# Side-chain recognition between a minibinder and a Nocardiaceae monooxygenase

The target was an antibiotic biosynthesis monooxygenase from Nocardiaceae, possibly one domain of the full protein.

Target sequence: MIAVIAELTIQEGKGADFESVFADLAAQIALHEPGNKQYQLVRSKAEPTSYRIFELYDDAAALELHGKSEHFRAAGQRLAPLLAAAPKIDYFEAV

Starting minibinder, 91 residues: GNRLLTPKEIDEIVEEVAERLAKKWGERGMPEYEVFFFALIMLFYLFEKEGPADAVIEVLRQAAEEAKGDPITEQFYLDLAELAKEVAAKY

Here is the predicted structure of the unmutated complex.
Amino acid sequence: MIAVIAELTIQEGKGADFESVFADLAAQIALHEPGNKQYQLVRSKAEPTSYRIFELYDDAAALELHGKSEHFRAAGQRLAPLLAAAPKIDYFEAV
Amino acid sequence: GNRLLTPKEIDEIVEEVAERLAKKWGERGMPEYEVFFFALIMLFYLFEKEGPADAVIEVLRQAAEEAKGDPITEQFYLDLAELAKEVAAKY
Repeated sequence: MIAVIAELTIQEGKGADFESVFADLAAQIALHEPGNKQYQLVRSKAEPTSYRIFELYDDAAALELHGKSEHFRAAGQRLAPLLAAAPKIDYFEAV
Repeated sequence: GNRLLTPKEIDEIVEEVAERLAKKWGERGMPEYEVFFFALIMLFYLFEKEGPADAVIEVLRQAAEEAKGDPITEQFYLDLAELAKEVAAKY
């Protein structure tokens, strides 16, 4: 299994818009990505503009399908104007 | 170019650049999905923030300059900037 932790910093006042984009994306992942096993958004309690997405994929093919999906690219376009900083993405092997 | 791109044009540029970068760096032993995913997200962010392709390319070249002392990271940003230039020239 491959795990991903995405770190996103959202512009002040844009959190609700971002959470809406995420909810739409997560729904599309649930419908179309059987190789995704987790797609969870969390918000920092101390810094509410700071988010993480915890993601789990069966393998590299599942992650590749996710990154090339139309619903992911569409979400990226909606997300881009909401970001305050470049995202940070880290990859892990599940043990 | 210096003009503002449409969302459709940005999507097409970003996808092609991300695919070509992933293939190039995959031949160098990096996981293609990691390269593709990074390039896709970074380019969507940069086109939204900067607008014209020339401005995006300049930010990527500056990121390469800031990565001096890490030749792998430096070359990665140089390759990304060059592919962005090549692909955006079609538009």

The site on the target combined a helical stretch from A60 to P81, a loop from L83 to P87, and strand residues including I2, I89 and Y91. The binder laid its second helix across this surface, while its first helix reached target R73 and Q77.

Nothing was tested at the bench: all structures and effects on binding were computed. Each variant carried one substitution and was compared with the parent, the best design up to that point.

## 1. E48→K

Binder E48, in the second helix, rested against target A80 and P81. Once E48→K was introduced, the predicted interaction weakened. The variant could not be placed on the target with confidence, so its contacts offered no explanation, although a long, positively charged side chain may suit this small nonpolar patch poorly. The parent was kept.

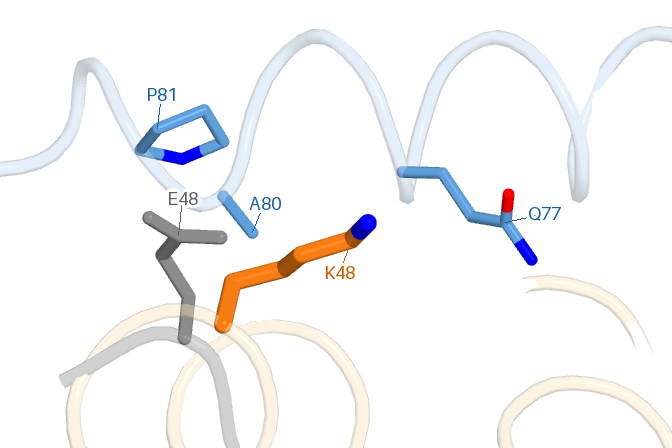
Binder E48→K near target Q77, A80 and P81, with the old side chain gray, the new one orange and target residues blue. Only one of the repeated predictions is pictured each time, with dashes for its possible hydrogen bonds; the text goes by what most predictions agree on, which may be fewer bonds.

## 2. E48→R

E48→R put arginine in place of the same glutamate beside target A80 and P81. In sum, the prediction was a setback. Again no reliable arrangement of the complex emerged. The agreement between two basic residues suggested that length, positive charge or both were unwelcome here, and the parent stood.

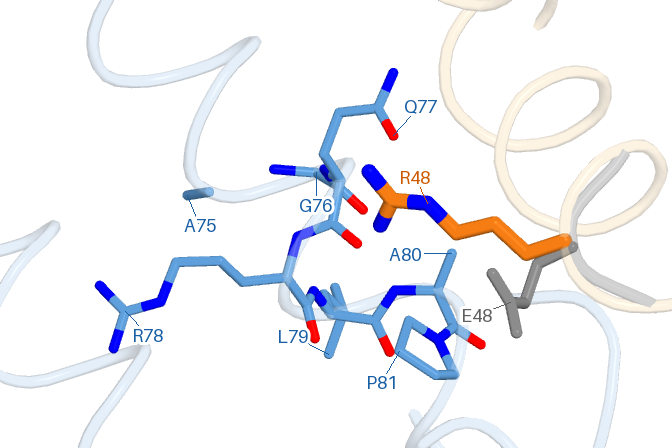
Binder E48→R, overlaid on the parent's pose, beside target residues A75 to P81.

## 3. Y33→E

Binder Y33, in the second helix, touched target I2, A60, L63 and Y91. The Y33→E variant's predicted engagement with the target intensified greatly, and it became the parent.

Glutamate kept target A60 and L63, left I2 and Y91, and added E64. Two hydrogen bonds appeared elsewhere, from the backbone of binder E34 to target Y91 and from binder Y45 to the backbone of target A86. Since the new neighbor was also acidic, charge attraction was an unlikely cause. Removing the bulky ring may instead have let the helix settle more closely.

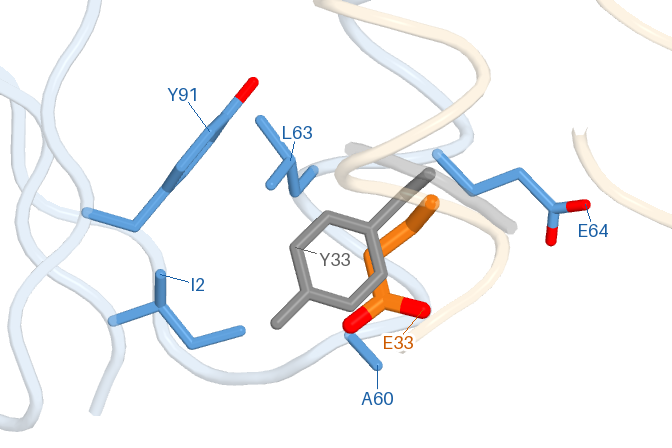
Binder Y33→E among target I2, A60, L63, E64 and Y91.

## 4. E48→A

E48→A cut the binder glutamate lying on target A80 and P81 down to a methyl group. With this substitution, the modelled interaction strengthened. Alanine preserved both contacts, and binder F44 gained one with target G76. A small nonpolar group apparently covered the patch without the cost of drawing a charge away from water. The substitution was carried forward.

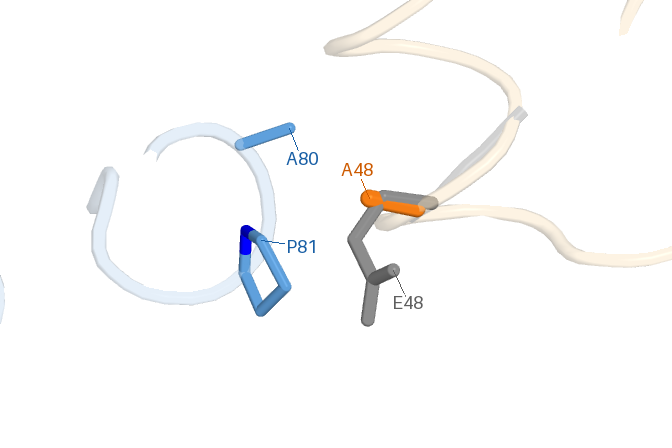
Binder E48→A opposite target A80 and P81.

## 5. E34→D

Binder E34 leaned on target Y91 and hydrogen-bonded to it through the backbone. E34→D, which kept the charge but removed one methylene group, amounted to a large predicted setback and was dropped.

Both local contacts survived, while the distant hydrogen bond from binder Y45 to target A86 disappeared. These changes did not readily explain so large an effect. Aspartate favors helices less than glutamate does and may have disturbed the seating of the second helix.

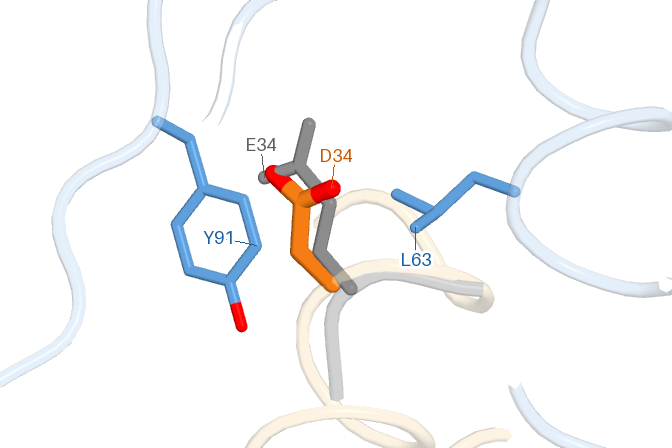
Binder E34→D with target L63 and Y91.

## 6. Y45→L

Binder Y45 spread over the target loop at L83, A85, A86 and P87 and hydrogen-bonded to the A86 backbone. The Y45→L variant's computed engagement faded sharply, and no dependable binding geometry was obtained. Leucine is hydrophobic but shorter and branched, and it probably could not replace the broad face of a ring. Tyrosine stayed.

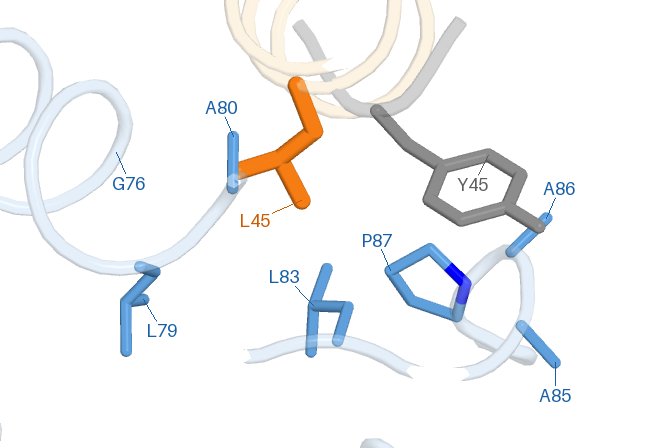
Binder Y45→L by target A80, L83, A85, A86 and P87.

## 7. P7→R

Binder P7, in the first helix, made a backbone hydrogen bond to target Q77. Once P7→R was made, the predicted interaction weakened. Arginine nevertheless retained that bond, added another to Q77 and lay against it, so the contacts did not account for the result. Proline's rigidity near the start of a helix may have been worth more than a flexible polar contact. The parent was retained.

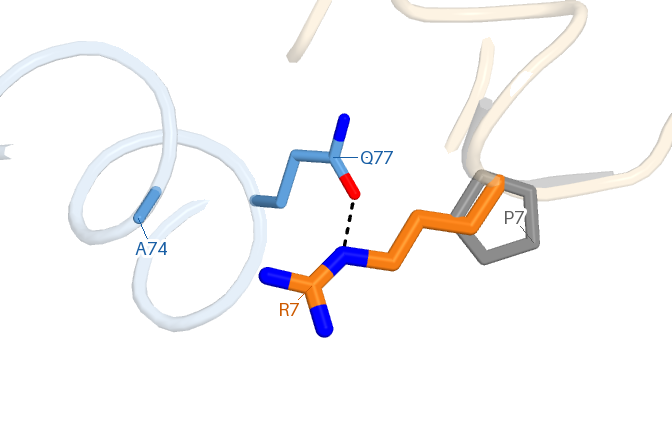
Binder P7→R near target A74 and Q77.

## 8. F36→N

Binder F36, in the second helix, covered target G67 and K68. The computed verdict on F36→N was a major setback, and it was discarded. Asparagine held no lasting contact with the target, and binder L40 lost touch with target R73. Glycine leaves a flat, open spot on a helix, which a phenyl ring can cover and a small amide presumably could not.

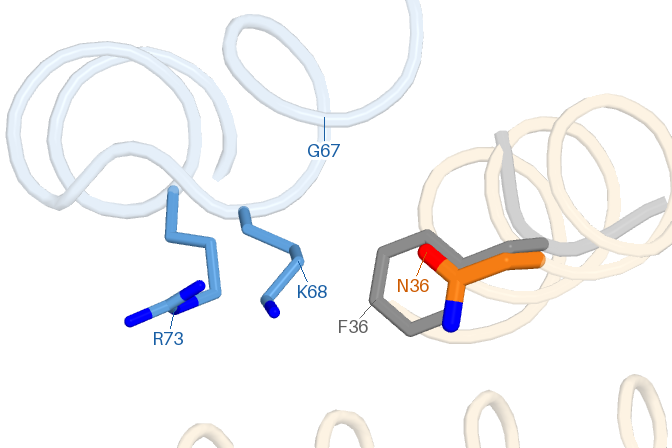
Binder F36→N with target G67, K68 and R73.

## 9. F36→W

F36→W enlarged the binder ring lying over target G67 and K68. This variant's engagement was predicted to fade. Tryptophan maintained both contacts and added a hydrogen bond to the G67 backbone, leaving no obvious loss to blame. The larger indole may have fitted the shallow surface less comfortably. Phenylalanine remained in the parent.

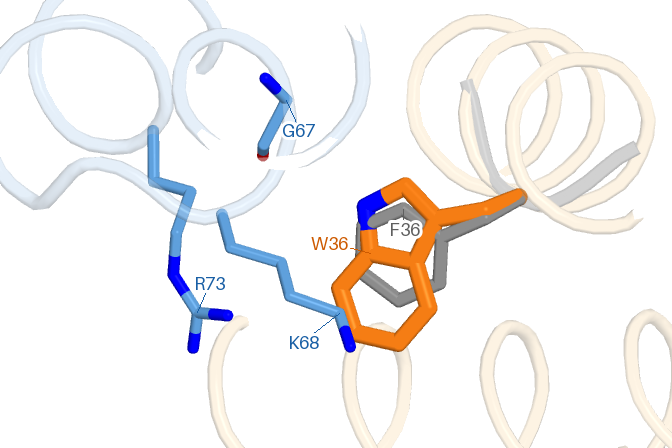
Binder F36→W beside target G67, K68 and R73.

## 10. M30→F

Binder M30 sat in a loop and had no persistent contact with the target. After M30→F, the modelled interaction persisted essentially unaltered. Phenylalanine found no steady partner either, suggesting that a hydrophobic ring brought little when placed beyond reach of the site. The substitution was not carried forward.

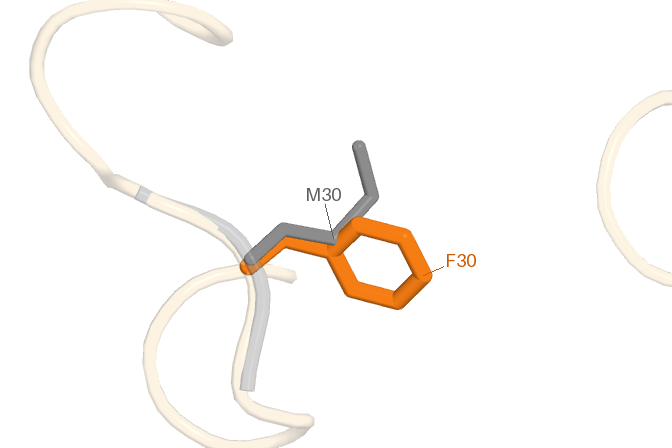
Binder M30→F, with no target residue near enough to be drawn.

## 11. E15→M

Binder E15, in the first helix, lay against target R73 and formed a salt bridge with it. E15→M came out as a predicted improvement and entered the parent.

Methionine gave up the salt bridge but stayed against R73. Arginine offers a hydrocarbon stem as well as a charged tip, and binder D11 already supplied a countercharge. A flexible nonpolar neighbor may therefore have served better than a second carboxylate.

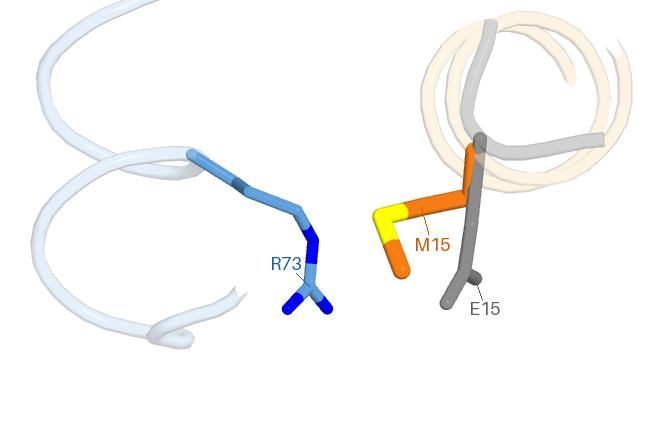
Binder E15→M next to target R73.

## 12. I41→H

Binder I41, midway along the second helix, nestled among target F72, P87 and I89. The I41→H variant's expected engagement faded. Histidine reached the same three residues, though the hydrogen bond from binder Y45 to target A86 was lost. The likelier cost was placing a polar ring among hydrophobic side chains that offered its nitrogens no partner. Isoleucine was kept.

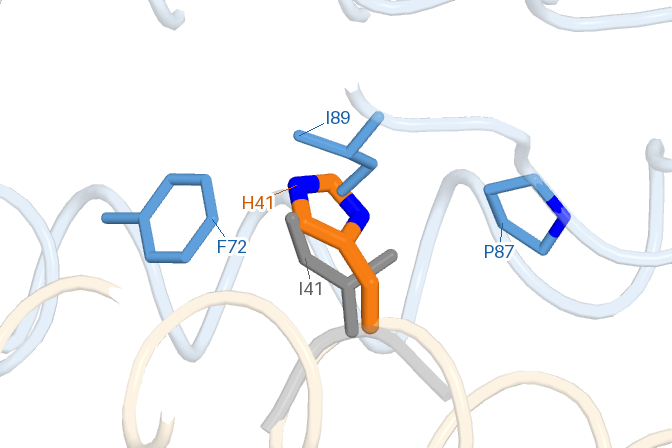
Binder I41→H among target F72, P87 and I89.

## 13. D11→Q

Binder D11, in the first helix, provided the remaining salt bridge to target R73. Once D11→Q was introduced, the predicted interaction weakened markedly. Neutral glutamine lay against target Q77 instead, and binder L40 also lost its contact with R73. The carboxylate had probably both balanced the arginine's charge and held it in position for neighboring side chains. The parent kept its aspartate.

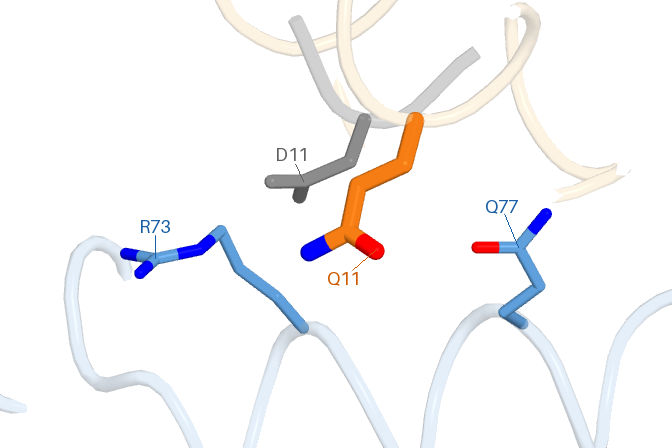
Binder D11→Q with target R73 and Q77.

## 14. I10→S

Binder I10, also in the first helix, only grazed target Q77. The modelled result of I10→S was a setback. Serine formed a hydrogen bond to Q77, but such bonds often gain little where water competes for both partners. Isoleucine may also have supported the binder's own fold, a role that interface contacts would not reveal. The variant was set aside.

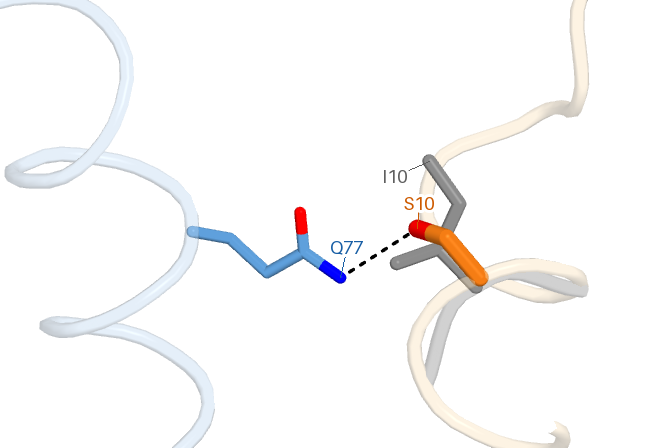
Binder I10→S beside target Q77.

## 15. Y45→F

Y45→F removed the hydroxyl from the binder tyrosine that covered target L83, A85, A86 and P87 and bonded to the A86 backbone. The variant's predicted engagement remained about steady. Phenylalanine lost the hydrogen bond but touched all four loop residues. Taken with the leucine variant, this implied that the ring mattered much more than the hydroxyl. The parent retained tyrosine.

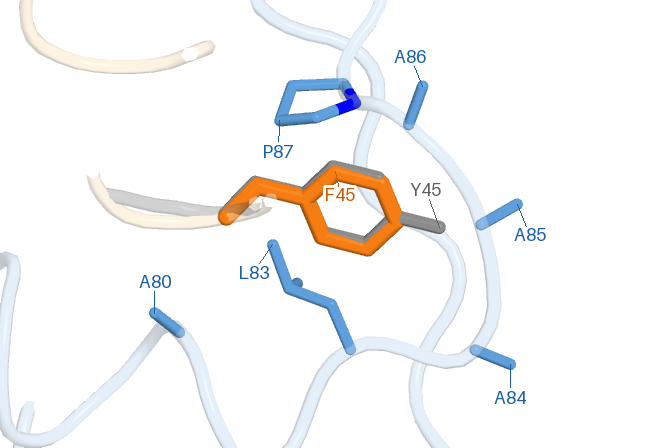
Binder Y45→F with target A80 and residues L83 to P87.

## 16. I41→V

I41→V trimmed one carbon from the binder side chain that met target F72, P87 and I89. With valine in place, the computed interaction was much as before. All three contacts remained, although binder F37 parted from target L63. Set against the histidine variant, this suggested that nonpolar, branched character counted for more than exact size. The parent was unchanged.

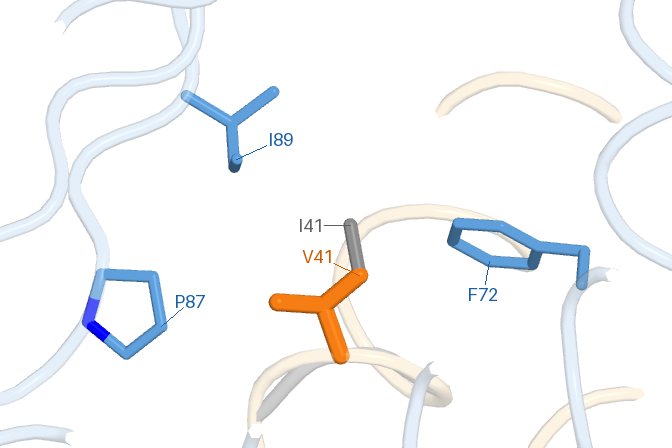
Binder I41→V facing target F72, P87 and I89.

## 17. F36→H

F36→H placed a smaller, polar ring where the binder's phenylalanine met target G67 and K68. The prediction was a severe setback, and the variant was dropped. Histidine touched K68 but no longer G67. Both replacements that uncovered the glycine, asparagine and histidine, thus carried large penalties, while tryptophan covered it and cost less. Nonpolar coverage of G67 appeared to be this position's main task.

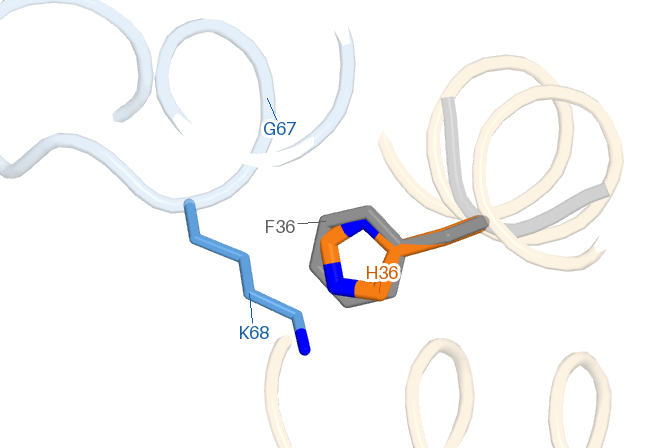
Binder F36→H near target G67 and K68.

## 18. F44→V

Binder F44, in the second helix, spanned target R73, G76 and Q77. The F44→V variant's modelled engagement fell away steeply. Valine still met G76 and Q77 but no longer reached R73. The ring had probably been needed to bridge a full turn of the target helix, and valine's lower helix propensity may have added to the cost. Phenylalanine was retained.

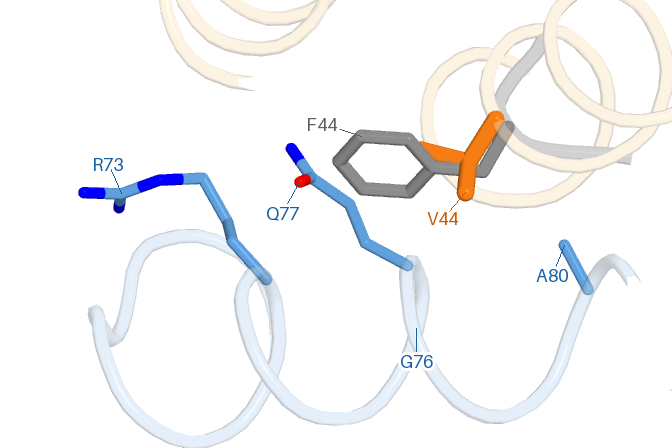
Binder F44→V alongside target R73, G76, Q77 and A80.

## 19. F37→H

Binder F37 sat where the target's helical and strand surfaces met, touching L63, H66, F72, I89 and Y91. Once F37→H was introduced, the predicted interaction strengthened, and the substitution was adopted.

Histidine let go of target H66 and I89, kept the other three and hydrogen-bonded to Y91. Binder F38 also gained contact with target I89 and a backbone hydrogen bond to Y91. Unlike the histidines at binder positions 36 and 41, this one found a polar partner, and its smaller ring may have let the helix approach the strand.

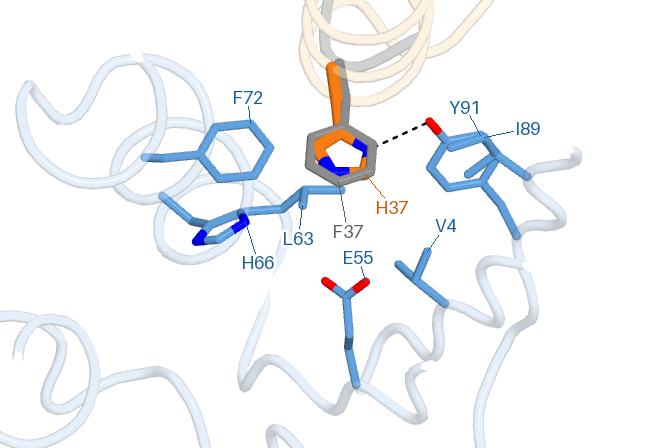
Binder F37→H among target L63, H66, F72, I89 and Y91.

## The resulting design and the target's preferences

The best design overall combined Y33→E, E48→A, E15→M and F37→H, and it was predicted to bind far better than the starting minibinder.

Final sequence: GNRLLTPKEIDEIVMEVAERLAKKWGERGMPEEEVFHFALIMLFYLFAKEGPADAVIEVLRQAAEEAKGDPITEQFYLDLAELAKEVAAKY

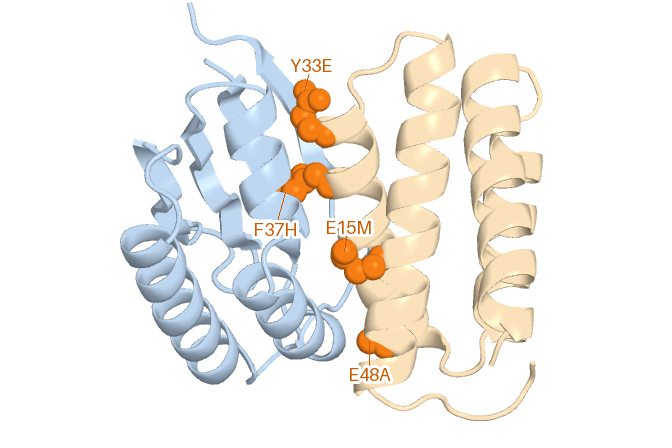
The whole final complex, with the target pale blue, the binder pale orange and side chains that differ from the start as orange spheres.

The predictions favored a second helix that carried the interface on well-fitted rings. Binder position 36 did best with phenylalanine over target G67 and K68, position 44 with phenylalanine across target R73, G76 and Q77, and position 45 with tyrosine or phenylalanine on the target loop. Between them, position 41 accepted isoleucine or valine against target F72, P87 and I89.

Around this core, the binder fared best with histidine at 37 bonding to target Y91, glutamate at 33 and 34, and a small alanine at 48. In the first helix, the preferred pairing for target R73 was one acid, D11, and one nonpolar neighbor, M15, with binder P7 and I10 left in place.

The predictions disfavored long basic residues at binder position 48, a bulky tyrosine at 33, a shortened acid at 34, polar or oversized replacements at 36, histidine at 41, smaller aliphatic residues at 44 or 45, and loss of the charge at 11. An added hydrogen bond was no guarantee of progress, as positions 7, 10 and 36 showed, and it seemed to help only where the side chain also fitted its surroundings.